The target is an SRPBCC family protein from Chloroflexota.

Target sequence: MQHLSESITINASPEAIWKLLTTPDLILQWFAGIDSVQASPDYPAVGSQISGSYKVLGVELRATQTVQEIQPNSAIHYTLEGLVTGTQRWQLSETNDGVRLSVSMDYNLSGGVLGKLAEPAVHQVNLNNAKQSLANIKAMAER

Starting minibinder: SIFKKIVAVLVENADDENLDEVIDDFLDQLEDAAEEEGVASPEELEEVKAYARRLVAERKARQ

The predicted pose of the binder on its target:
Amino acid sequence: MQHLSESITINASPEAIWKLLTTPDLILQWFAGIDSVQASPDYPAVGSQISGSYKVLGVELRATQTVQEIQPNSAIHYTLEGLVTGTQRWQLSETNDGVRLSVSMDYNLSGGVLGKLAEPAVHQVNLNNAKQSLANIKAMAER
Amino acid sequence: SIFKKIVAVLVENADDENLDEVIDDFLDQLEDAAEEEGVASPEELEEVKAYARRLVAERKARQ
Repeated sequence: MQHLSESITINASPEAIWKLLTTPDLILQWFAGIDSVQASPDYPAVGSQISGSYKVLGVELRATQTVQEIQPNSAIHYTLEGLVTGTQRWQLSETNDGVRLSVSMDYNLSGGVLGKLAEPAVHQVNLNNAKQSLANIKAMAER
Repeated sequence: SIFKKIVAVLVENADDENLDEVIDDFLDQLEDAAEEEGVASPEELEEVKAYARRLVAERKARQ
């Protein structure tokens, strides 16, 4: 089980940041490393799905996220299915210095022994992409 | 090989302070998997180790 947790403080309203987090066309713009985004028509309703893919180790990795819980302008919780399995959580909280946007993810790769050997490399890419994605969201929200 | 690709991704993405540990942990896991599951020949394992040492050294030299 791999774990990441990253945060950034953004000088923008929770509503503006939430729009970026839950609009598929905007997600494609800020999500570092992602090649495609597809969302069900009812996204982000509970039970709806959003999928994305990215390339690591010369292989396309696809993850499908199902909305498990949502608090508008505050939090969204996904379960992850496919080659990547686990959970992903986004949370906004107001602070004295602005709005803190946090992302955390707990996951495994399928694929037996080879999947286990590849997890550390995939994790390093995911960690760097999460940091870049938070920076991209900040830049987009503060324009 | 897939294992060299994994090493290259690790060396490219790991933090300076974690680089040695991340690489050593991977090589240990690969050696165990080669012994237990036969995922790599002894010759391939040595090639991956040599490649890892070279990439780590090259990265440290650039800093």

All structures and binding outcomes here are computed predictions rather than measurements.

Q: The binder's L10, in its first helix, rests against the target's P120 and A121. What does L to P at position 10 do?

A: The modelled interface deteriorates sharply, with no reliable placement for the binder. Proline lacks a backbone NH and probably distorts the helix. The starting design remains the incumbent, the best so far.

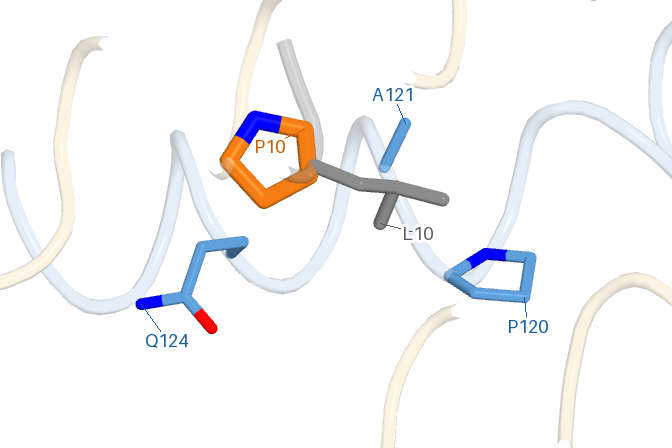
L to P at position 10 near P120, A121 and Q124, with the old side chain gray, the new one orange and target residues blue. Throughout, dashed lines are the polar contacts of just the one model drawn; a bond that most other predictions lack is treated as absent in the text.

Q: The binder's N13 lies against the target's Q124 and V125 and hydrogen-bonds to N128. What about N to F at position 13?

A: Predicted binding holds level, and the incumbent stays. F13 keeps only Q124, but binder residues I2, V9 and V39 pick up the target's L57, V125 and V113, respectively. That packing may offset the lost hydrogen bonds.

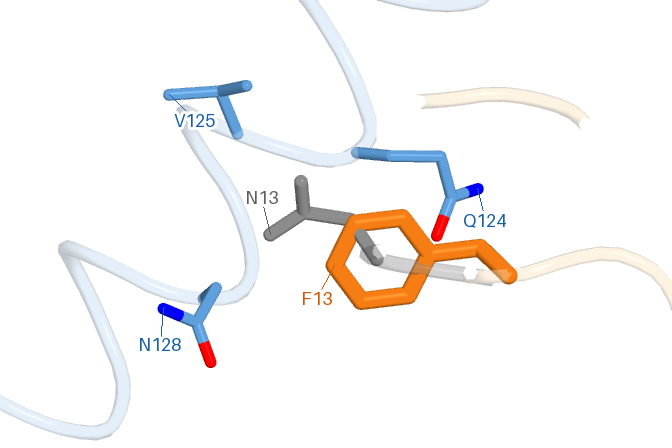
N to F at position 13, with target Q124, V125 and N128.

Q: And N to I at position 13, replacing the same asparagine beside the target's N128?

A: This design comes out behind in the prediction, its pose uncertain. Phenylalanine also gives up the side-chain hydrogen bonding, so the trouble may be isoleucine's shape, branched close to the backbone.

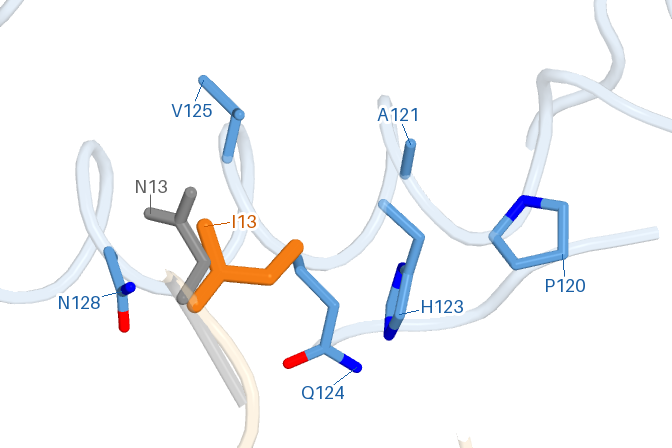
N to I at position 13, overlaid on the incumbent's pose near target Q124, V125 and N128.

Q: Binder V9 touches the target's L57 and A121, L10 touches P120 and A121, and A33 touches L117. What follows from V to N at position 9, L to Y at position 10 and A to F at position 33?

A: A large predicted loss, with no dependable pose. A polar amide and bulky rings may suit these nonpolar contacts poorly, though no single edit can be blamed.

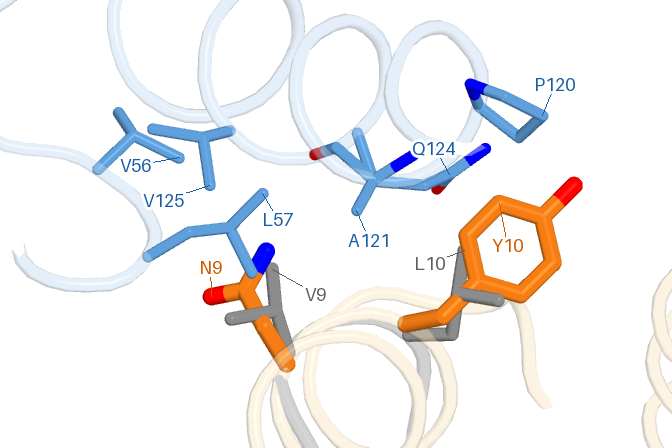
V to N at position 9 and L to Y at position 10, overlaid on the incumbent's pose near target L57, P120 and A121.

Q: In the binder's second helix, F26 leans on the target's L117. How does F to M at position 26 fare?

A: The modelled interaction gets weaker, and the binder's placement becomes doubtful. Flexible methionine may be a poor substitute for a broad, rigid ring.

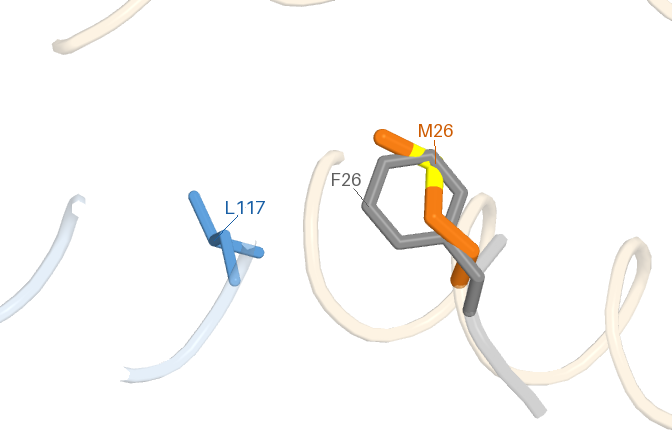
F to M at position 26, with target L117.

Q: The binder's K5 only grazes the target's L57. What comes of K to R at position 5?

A: The prediction hardly moves, so lysine stays. R5 lies against L57 and hydrogen-bonds to its backbone, but these additions bring no evident benefit.

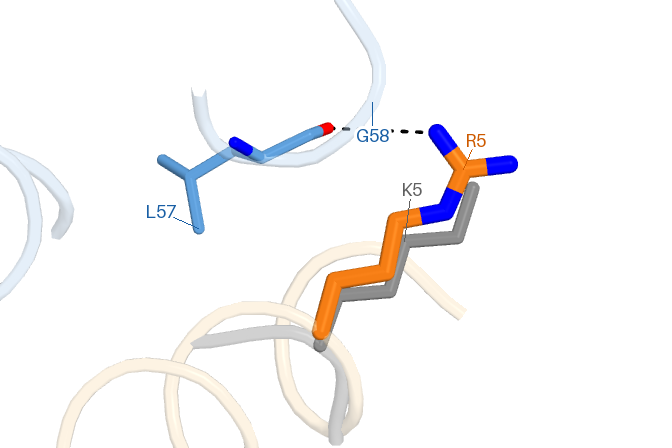
K to R at position 5, with target L57 and G58.

Q: The binder's I6 nestles against the target's L57 and A118. What about I to E at position 6?

A: The edit is predicted to diminish binding, and no trustworthy pose emerges. Burying a charge among nonpolar side chains is probably costly.

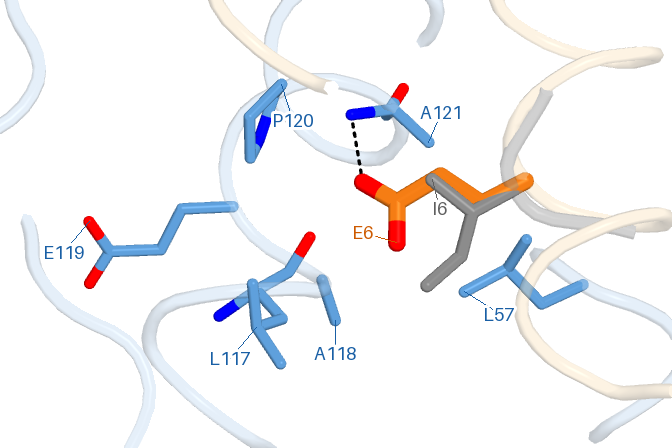
I to E at position 6, with target L57, L117 and A118.

Q: Binder K5 skims the target's L57, A14 skims Q124, and Q29 skims K116, L117 and P120. What happens with K to V at position 5, A to L at position 14 and Q to E at position 29?

A: The modelled interface deteriorates badly, leaving the binding arrangement unresolved. Such light original contacts explain neither the size of the drop nor which edit causes it.

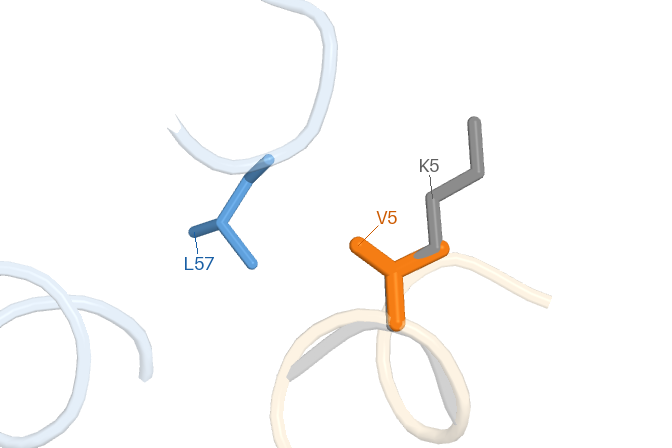
K to V at position 5, overlaid on the incumbent's pose beside target L57.

Q: Back at the binder's L10, which covers the target's P120 and A121, what does L to I at position 10 bring?

A: A large predicted gain, making this the new incumbent. I10 touches the same residues, while the binder's A14 settles against the target's Q124. Isoleucine may fit this surface more snugly, although the contacts alone hardly account for so much.

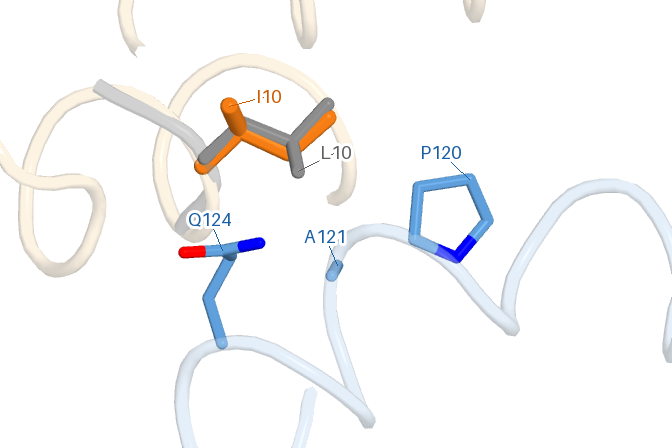
L to I at position 10, with target P120, A121 and Q124.

Q: V39, in a binder loop, brushes the target's V113 and L117. What is the effect of V to P at position 39?

A: The design falls far behind in the prediction. P39 packs against V113, but the binder's A33 loses L117 and its E37 loses V113. Proline may reshape the loop and displace the adjoining helix end.

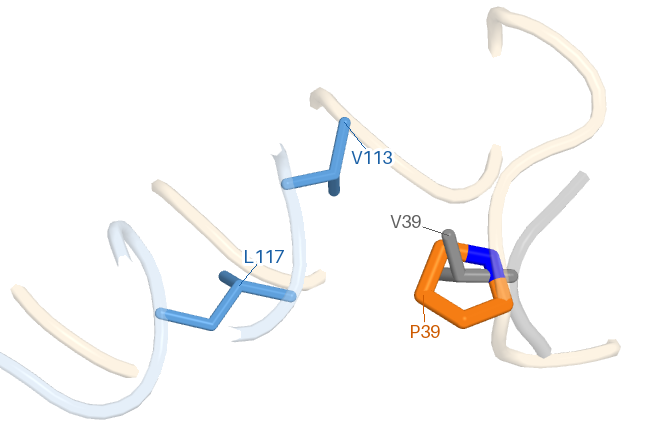
V to P at position 39, with target V113 and L117.

Q: The binder's V9 sits against the target's L57 and A121. What about V to W at position 9?

A: The modelled interaction gets much weaker, with no convincing pose. The space between the target's loop and helix is probably too tight for tryptophan.

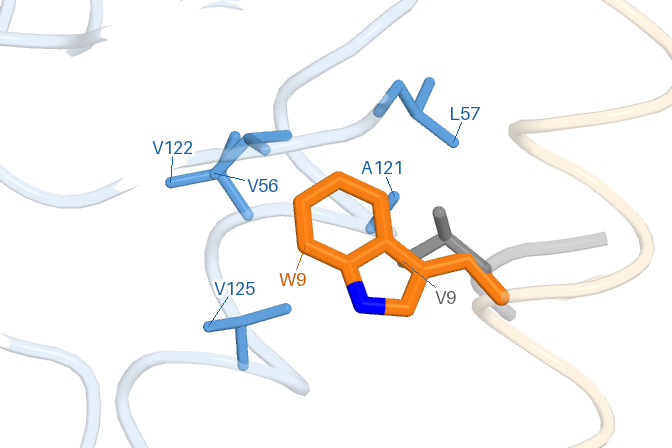
V to W at position 9, with target V56, L57, A121 and V125.

Q: The binder's Q29 makes glancing contact with the target's K116, L117 and P120. How does Q to L at position 29 turn out?

A: The modelled interface improves, and this design becomes the incumbent. L29 packs against L117, which likely favors a hydrophobic neighbor over a polar amide.

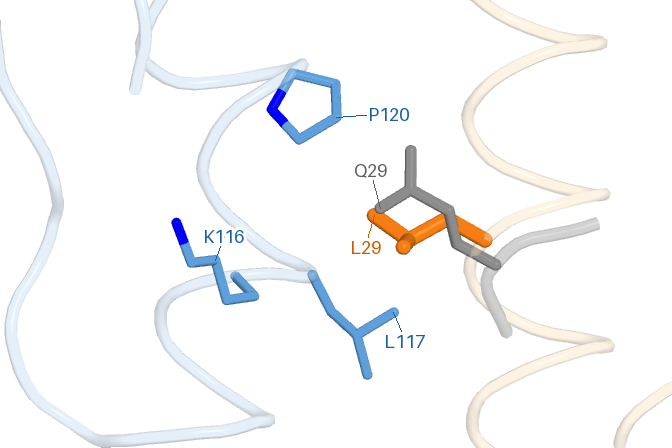
Q to L at position 29, with target K116, L117 and P120.

Q: The binder's K5 still just reaches the target's L57. What does K to R at position 5 do in this incumbent?

A: Predicted binding is essentially unchanged, and the edit is dropped. R5 again hydrogen-bonds to the L57 backbone, perhaps merely replacing a bond to water.

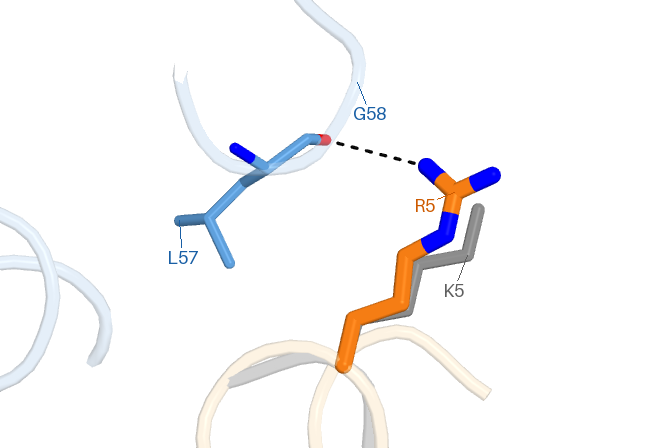
K to R at position 5, beside target L57 and G58.

Q: Binder A14 and V22 now contact the target's Q124, and L30 contacts L117. What follows from A to L at position 14, V to A at position 22 and L to A at position 30?

A: A steep predicted loss, with the binder's position unsettled. The alanines may leave gaps, and leucine may crowd the loop. L14 appeared in an earlier large loss too, but is never tested alone.

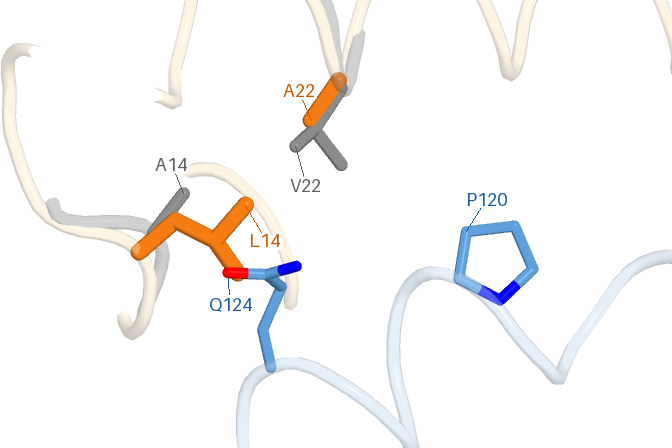
A to L at position 14 and V to A at position 22, overlaid on the incumbent's pose near target P120 and Q124.

Q: Binder V22 meets the target's Q124, L29 meets L117, and K49, in the third helix, has no lasting target contact. What about V to Q at position 22, L to Q at position 29 and K to Y at position 49?

A: Together they are predicted to diminish binding greatly. Q22 and Y49 make no consistent target contact, and Q29 only grazes L117. Contacts also shift along the binder's first helix, where I6 trades the target's L57 for A121. Undoing the favorable leucine at 29 probably accounts for part of the loss.

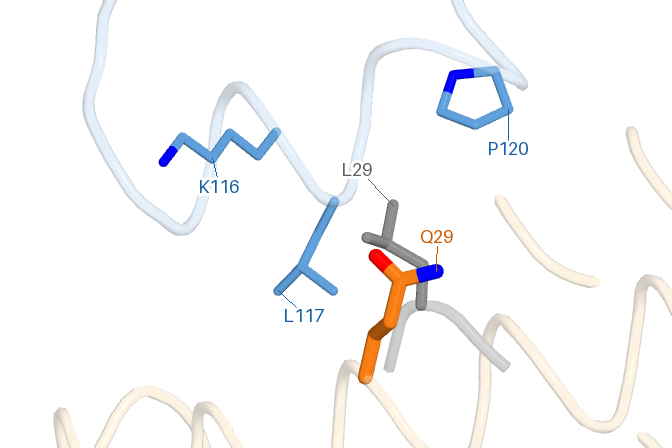
L to Q at position 29, with target K116, L117 and P120.

Q: Binder F3 and F26 both press on the target's L117, and V22 on Q124. What comes of F to Y at position 3, V to L at position 22 and F to W at position 26?

A: The design comes out ahead in the prediction and becomes the incumbent. Y3 keeps L117 and L22 keeps Q124, though the binder's A14 loses Q124. W26 lies against P120 and hydrogen-bonds to the L117 backbone. Tryptophan's broad ring and NH donor plausibly help, but the credit belongs to the edits as a group.

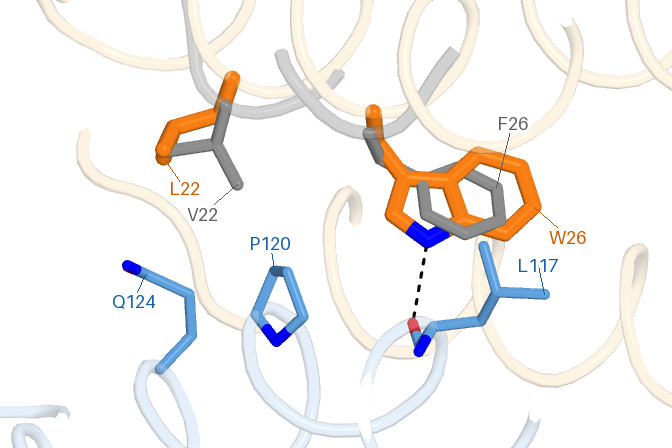
F to W at position 26 and V to L at position 22, with target L117, P120 and Q124.

That design is the best overall, carrying Y3, I10, L22, W26 and L29. It has a confidently modelled interface and is predicted to bind far better than the start.

Final sequence: SIYKKIVAVIVENADDENLDELIDDWLDLLEDAAEEEGVASPEELEEVKAYARRLVAERKARQ

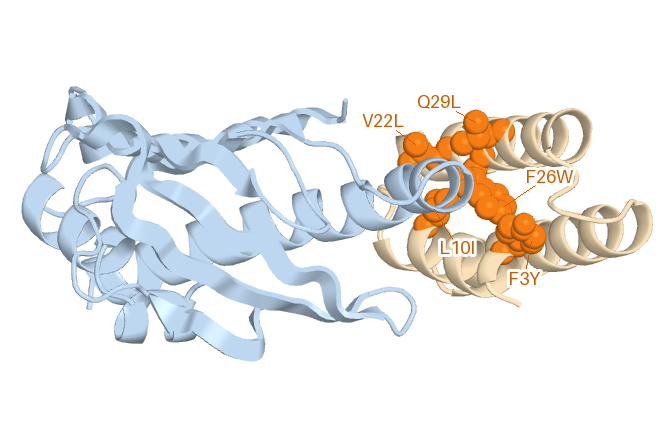
The final complex, with the target pale blue, the binder pale orange and side chains that differ from the start as orange spheres.

The predictions favor a largely hydrophobic face, built from the binder's first two helices, around the target's L117, P120 and A121. On the first helix, that means compact nonpolar I6 and V9 beside the target's L57 and, above all, isoleucine at 10. Binder N13 supplies hydrogen bonds to the target's N128, although phenylalanine does about as well there.

On the second helix, the predictions favor leucine at 29 and an aromatic ring at 26. With binder Y3, L30 and A33, these surround the target's L117, while binder L22 covers the target's Q124.

They argue against proline at 10 or 39, a negative charge at 6, a bulky ring at 9, isoleucine at 13 and methionine at 26. An extra hydrogen bond from position 5 brings no clear predicted gain.